The target is a DUF6974 domain-containing protein from Pseudomonadota.

Target sequence: MSDIFTSVVLVTFPSEVQYDNWLTKFKTFYNKKAIEFLSENGQISQRASRVWGDDVIRITIIWTYRDYDAYERCQKFHSQWGKVGGKYIAKASGYRGYEVWSDLDVISQG

Starting minibinder sequence: MSERAEELIEKLDADTLEDLILQFEAEVMMAGGRLEREVVAEGARDIAKSAEDPNAIALLEELAERPSTPEEVLRALREAYERHLQ

The predicted pose of the binder on its target:
Amino acid sequence: MSDIFTSVVLVTFPSEVQYDNWLTKFKTFYNKKAIEFLSENGQISQRASRVWGDDVIRITIIWTYRDYDAYERCQKFHSQWGKVGGKYIAKASGYRGYEVWSDLDVISQG
Amino acid sequence: MSERAEELIEKLDADTLEDLILQFEAEVMMAGGRLEREVVAEGARDIAKSAEDPNAIALLEELAERPSTPEEVLRALREAYERHLQ
């Protein structure tokens, strides 16, 4: 059974201006030093994608972590971002769980 | 804290103050909670790499050369930010 823990958040913005401002600050906060720190604390990846084909302004952010404890350690850092990022968003919905399958498991088979 | 740093903080707008507070809090967290002046100096150098506001750049350069403790810096930034909210 995989210990990999995944967090998915859908963020909806009230306008393109609020989205643009949020994204600019997001990129500044999550710089190389921050990403290296998160990696040292067990974060495997962090990716944000703009939702397509929708009349709402929305992004999907996906995190993966080595285990739940890594998620908890990294969440302390992510909450610092939330103090400012939260001012730009209309809502956010979160979904979390353990990984049940990965194509990497197939690729690594000899 | 140096008199120059205090003067520069007073020239910053609310958005810039909020960003600097966030960034220095993150620097303390990345330093394992250490509250030494060197955390501020190292953090200021890193933050300056992406700063655009001339007064923010000048402040960060001052803090890199003559750092205060994280507590002193954050207190000064937060007090200035609160004055903008009134």

However believable they look, all structures and binding outcomes here are computed predictions, not measurements.

The first design changes the binder's Leu17 to Val, Glu18 to Asp and Gly33 to Lys. It scores below the starting sequence, which remains the working design. The shorter Asp18 keeps the salt bridge to target Lys87 but no longer rests against Val84, and the binder's bridges to target Lys25 and Lys83 disappear. Binder positions 17 and 33 make no lasting contact before or after.

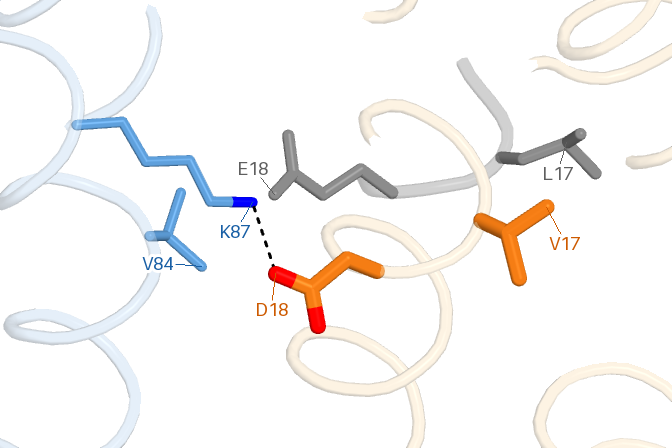
Glu18 to Asp and Leu17 to Val, with old side chains in gray, new ones in orange, and target Val84 and Lys87 in blue. These views use one predicted model apiece and draw its polar contacts as dashes; only those that persist from model to model count as bonds in the text.

Replacing Asp19 with Met, Met29 with Asp and Met30 with Glu gives a design that scores far below the working design. No reliable complex is predicted. Asp19 originally pairs with target Lys25, while the two methionines cover a patch that includes target Phe37 and Phe77. Putting carboxylates against those rings is probably costly, since burial strips a charge of its water.

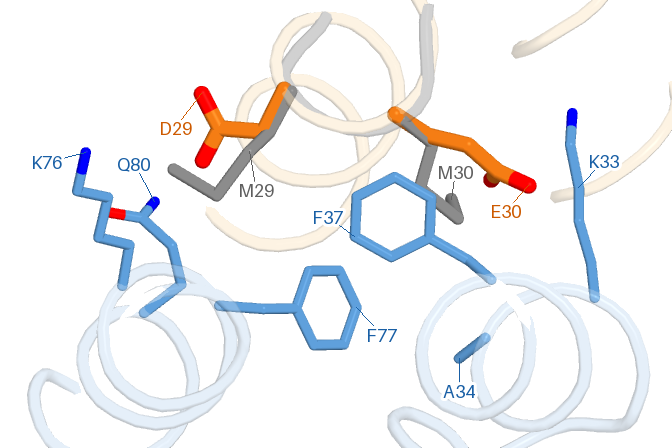
Met30 to Glu and Met29 to Asp, overlaid on the earlier pose beside target Lys33, Phe37, Lys76 and Phe77.

With Leu22 to Ser and Met29 to Ser, the binder scores below the working design. Leu22 nestles among target Phe29, Gln80, Trp81 and Val84, whereas Ser22 meets only Lys83. Ser29 merely grazes target Phe37 and Gln80. These small polar side chains likely leave too much hydrophobic surface uncovered.

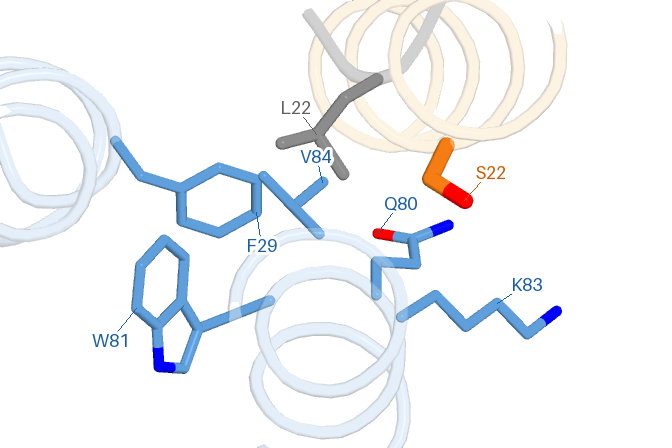
Leu22 to Ser, with target Phe29, Gln80, Trp81, Lys83 and Val84.

Ala26 to Val and Glu27 to Ala, both in helix 2, together score far below the working design. Ala26 fits against target Phe29 and Phe77, and Glu27 forms a salt bridge with target Lys33. The variant cannot be placed with confidence, but branched valine may crowd the rings, and alanine has no charge to offer the lysine.

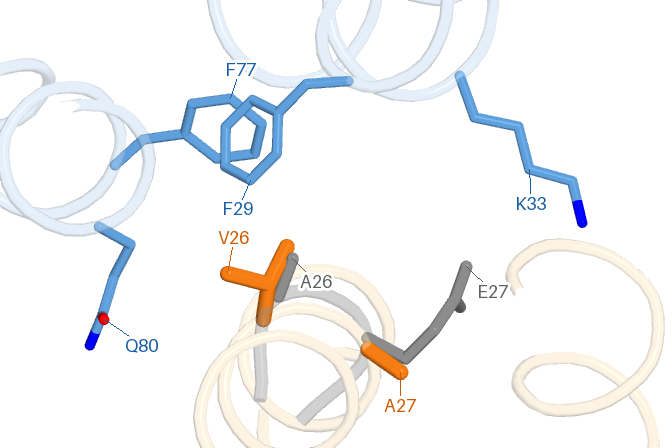
Ala26 to Val and Glu27 to Ala near target Phe29, Lys33, Phe77 and Gln80.

A design combining Leu22 to Pro, Glu25 to Ser and Glu27 to Leu scores far below the working design, and its binding mode is unresolved. Proline probably distorts helix 2 as well as removing the leucine's packing. Also gone are the acids that pair with target Lys83 and Lys33, along with Glu25's hydrogen bond to target Gln80.

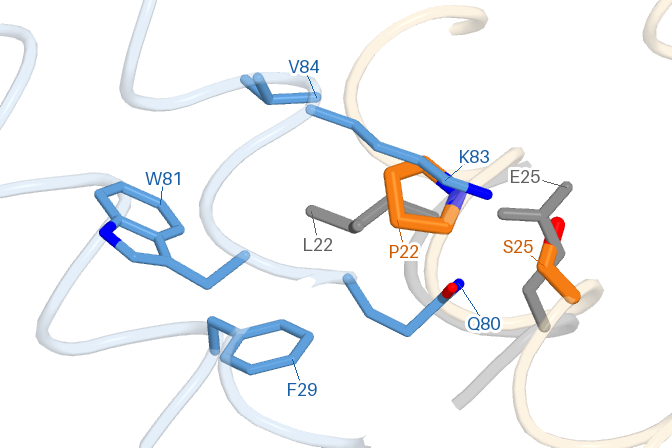
Leu22 to Pro and Glu25 to Ser, set on the earlier pose with target Phe29, Gln80, Trp81, Lys83 and Val84.

At the same positions, Leu22 to His, Glu25 to Ala and Glu27 to Lys score far below the working design. There is no trustworthy structure to inspect. Polar histidine may suit the leucine's greasy site poorly, alanine cannot keep the bonds to target Gln80 and Lys83, and the new lysine could repel target Lys33.

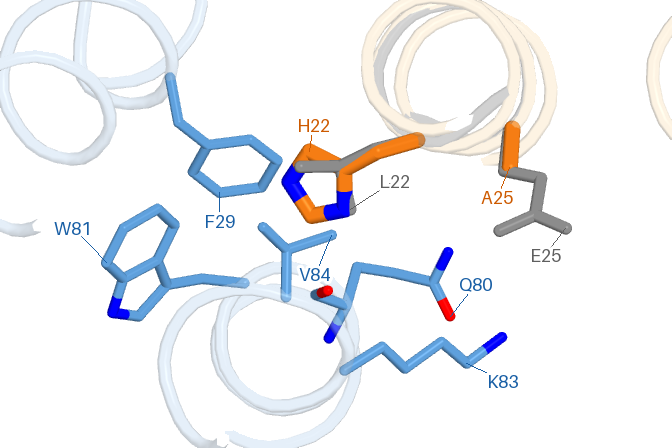
Leu22 to His and Glu25 to Ala, superimposed on the earlier pose near target Phe29, Gln80, Trp81 and Lys83.

Swapping neighboring acids, Glu18 to Asp and Asp19 to Glu, scores about level with the working design. Asp18 hardly reaches target Lys87, but the longer Glu19 takes over that salt bridge and the packing on target Val84 while still pairing with Lys25. One acid seems to compensate for the other. The swap is not kept.

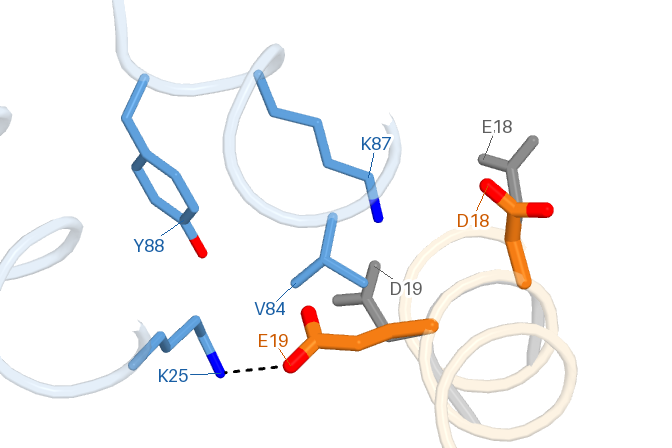
Asp19 to Glu and Glu18 to Asp, with the old binder overlaid on the new pose by target Lys25, Val84, Lys87 and Tyr88.

When Met29 to Ser is paired with Tyr81 to Phe, the result scores below the working design. Met29 lies across target Lys76, Phe77 and Gln80, of which serine retains only Phe77. Binder Glu25 also loses its bonds to target Gln80 and Lys83. Position 81, in the binder's helix 5, has no stable contact either way, so the missing methionine is the likelier cause.

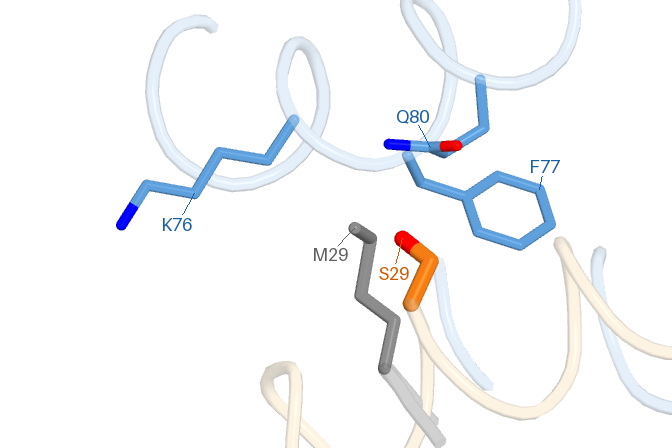
Met29 to Ser beside target Lys76, Phe77 and Gln80.

The next design carries Glu27 to Trp, Met30 to Gln and Tyr81 to Glu, and scores below the working design. Trp27 leans on target Asn31 in place of the salt bridge to Lys33. Gln30 keeps the methionine's neighbors, adding target Ala34 and a hydrogen bond to Asn31, while binder Glu81 stays off the interface. However, the binder shifts and Glu18 loses target Val84 and Lys87, which may outweigh the gains.

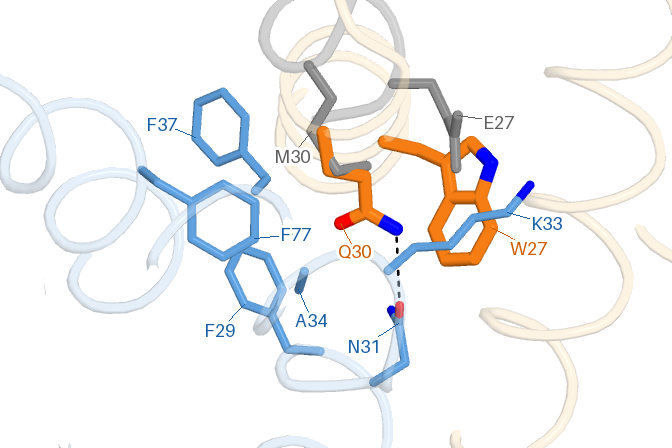
Met30 to Gln and Glu27 to Trp among target Asn31, Lys33, Ala34, Phe37 and Phe77.

Glu25 to Asp, Glu27 to Ala and Met30 to Glu leave the binder scoring far below the working design, without a dependable docked position. The shorter Asp25 may not reach target Gln80 and Lys83, and Ala27 cannot pair with target Lys33. Glu30 would bring a charge to the spot where methionine covers target Phe37 and Phe77.

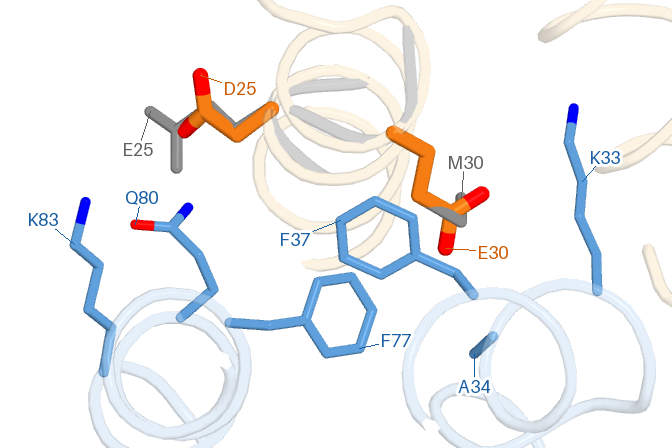
Met30 to Glu and Glu25 to Asp, placed on the earlier pose with target Lys33, Phe37, Phe77, Gln80 and Lys83.

Changing Glu18 to Asp along with Asp46 to Thr in helix 3 scores below the working design. Asp18 again holds target Lys87 and lets go of Val84. Thr46 still lies against target Lys33, but a hydrogen bond replaces the salt bridge. Binder Glu25 also loses its bridge to target Lys83, so reduced charge pairing is a plausible explanation.

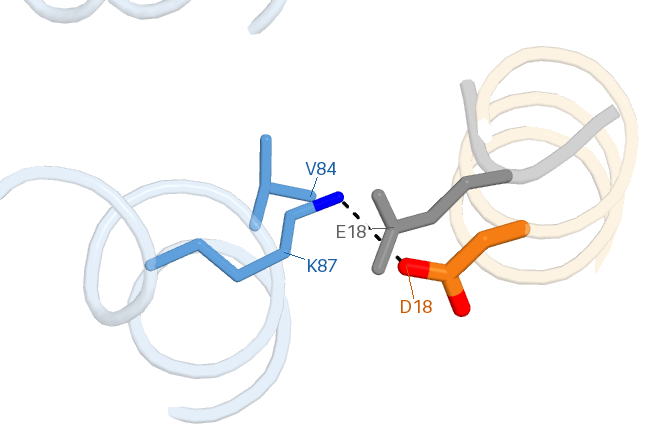
Glu18 to Asp, with target Val84 and Lys87.

A design with Asp19 to Glu and Glu27 to Asp scores roughly even with the working design and is not adopted. Glu19 gains target Val84 and Lys87 just as binder Glu18 loses them. Likewise, Asp27 only brushes target Lys33, but binder Glu42 now pairs with that lysine. The contacts appear mostly to change hands.

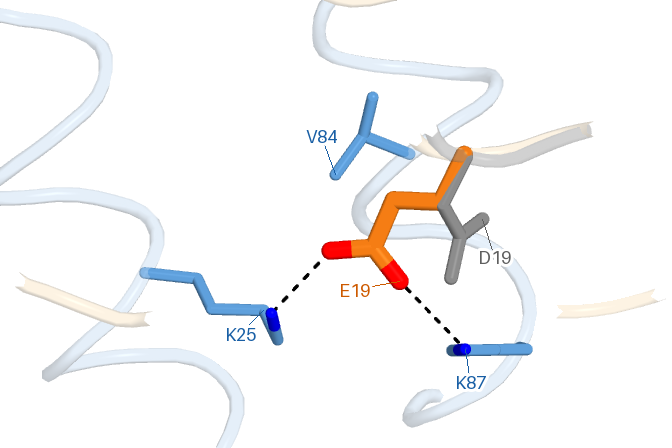
Asp19 to Glu near target Lys25, Val84 and Lys87, with the old binder fitted to the new pose.

Pairing Glu25 to Asp with Ala26 to Met scores far below the working design, and no convincing complex emerges. Methionine is probably too large for the space that alanine fills against target Phe29 and Phe77, as valine may be too. Shortening the acid at 25 could also cost the bonds to target Gln80 and Lys83.

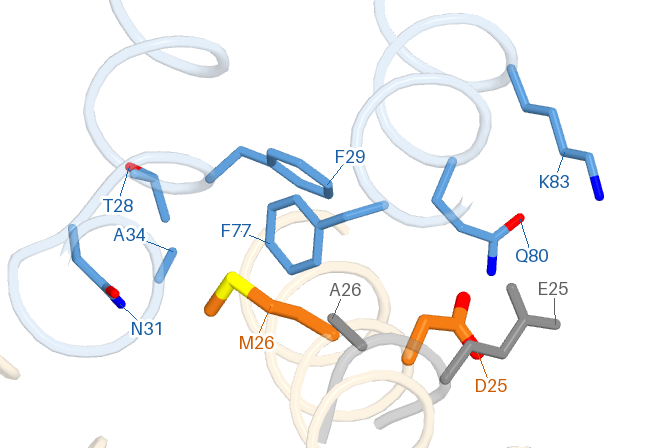
Ala26 to Met and Glu25 to Asp, with target Phe29, Phe77, Gln80 and Lys83.

With Glu18 to Asp and Gln23 to Met, the binder scores above the working design, and both replacements are carried forward. Gln23 scarcely meets target Thr28, whereas Met23 settles against Thr28 and Phe29, extending the hydrophobic face of helix 2. Asp18 keeps target Lys87 but gives up Val84. Earlier designs containing Asp18 show no gain, which points toward the methionine, although it is not tested alone.

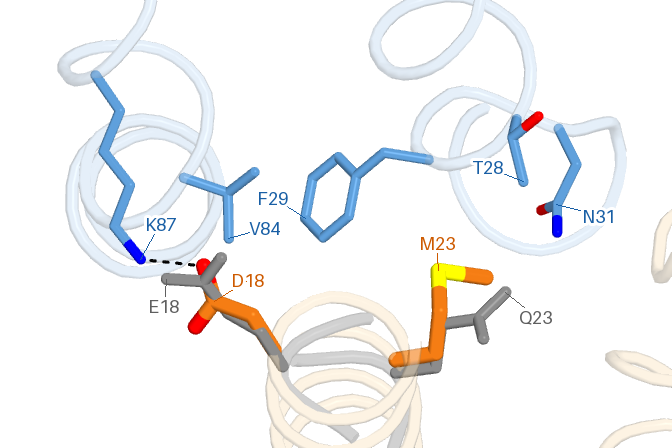
Glu18 to Asp and Gln23 to Met beside target Thr28, Phe29, Val84 and Lys87.

Adding Leu17 to Val in helix 2 and Leu35 to Pro in the following loop gives a design that scores above the working design and takes its place. Neither position holds a contact with the target before or after. Elsewhere, binder Asp19 moves from target Lys25 to Lys87, and binder Leu22 trades its packing against target Phe29 and Gln80 for a backbone hydrogen bond to Gln80. Proline may stiffen the loop, but the contacts do not explain the gain.

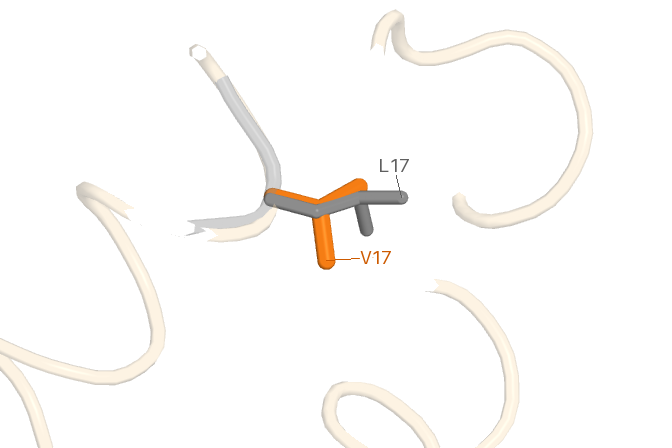
Leu17 to Val, with the old binder overlaid on the new pose and no target residue near enough to draw.

Glu27 to Phe together with Glu42 to Tyr scores far below the working design. Both glutamates, one in helix 2 and one in helix 3, form salt bridges with target Lys33. The variant's placement is uncertain, but two bulky, uncharged rings probably make poor substitutes for the acids around that lysine.

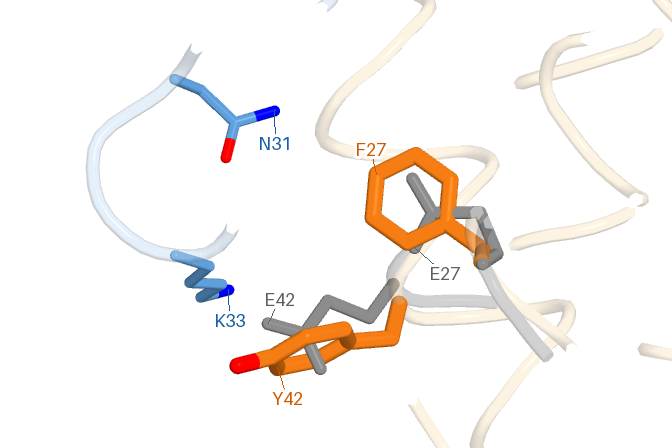
Glu42 to Tyr and Glu27 to Phe near target Asn31 and Lys33.

A design with Glu7 to Arg, Gly33 to Lys and Glu42 to Asp scores above the working design, and all three replacements are kept. Asp42 preserves the salt bridge to target Lys33 but no longer lies against it. Binder positions 7, in helix 1, and 33, in the loop, make no lasting contact in either form. Binder Arg34 comes close to target Lys33, normally an unfavorable meeting of like charges, so the source of the improvement is unclear.

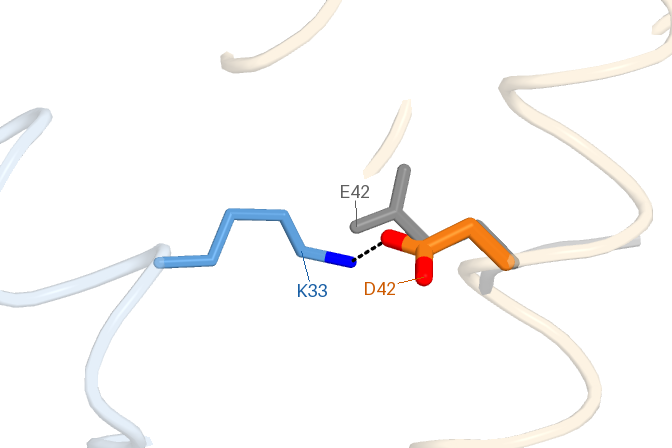
Glu42 to Asp beside target Lys33.

When Leu22 to Val accompanies Glu27 to Asp, the result scores far below the working design. Val22 retains the backbone hydrogen bond to target Gln80 and the packing against Lys83 and Val84, and also rests on Gln80. Asp27 still pairs with target Lys33. Little in these contacts accounts for the drop. Since Asp27 is tolerated in an earlier design, suspicion falls on valine, which is smaller than leucine and less suited to a helix.

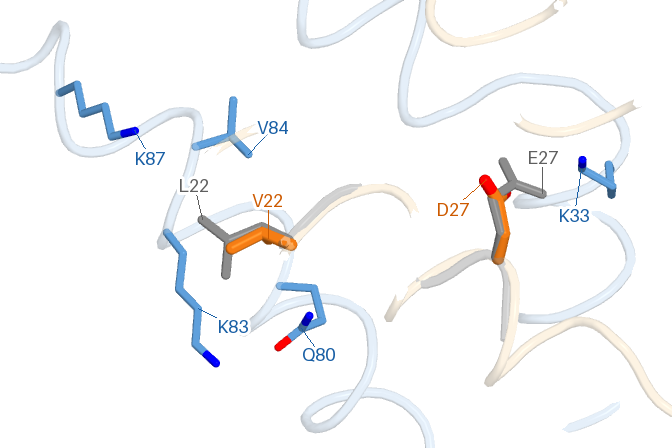
Leu22 to Val and Glu27 to Asp, with target Lys33, Gln80, Lys83 and Val84.

The best design overall carries Glu7 to Arg, Leu17 to Val, Glu18 to Asp, Gln23 to Met, Gly33 to Lys, Leu35 to Pro and Glu42 to Asp. It scores far above the starting sequence, and its interface is predicted with confidence.

Final minibinder sequence: MSERAERLIEKLDADTVDDLILMFEAEVMMAGKRPEREVVADGARDIAKSAEDPNAIALLEELAERPSTPEEVLRALREAYERHLQ

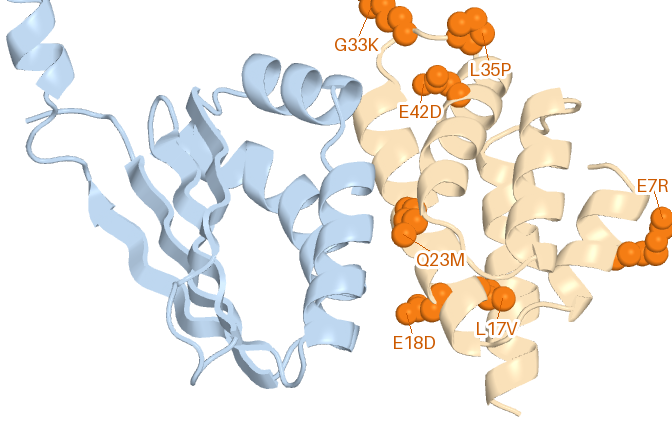
The whole final complex, with the target in pale blue, the binder in pale orange, and side chains that differ from the start as orange spheres.

Against this target, the predictions favor a hydrophobic face on helix 2, bordered by acids. Binder Leu22 and Met23 end up covering target Val84, a small Ala26 fits against target Phe29 and Phe77, and the long Met29 and Met30 between them cover target Phe77 and Phe37. Around this core, binder Asp18 and Asp19 pair with target Lys87, binder Glu25 hydrogen-bonds to target Gln80, and binder Glu27, Asp42 and Asp46 surround target Lys33. Either acid can serve at 18, 19, 27 and 42, depending on the accompanying replacements.

The predictions argue against replacing Leu22, enlarging Ala26, putting serine or an acid at 29 or a polar side chain at 30, changing Glu25, and removing the acids around target Lys33. Each of these is tried only alongside other replacements, so its individual cost remains an inference.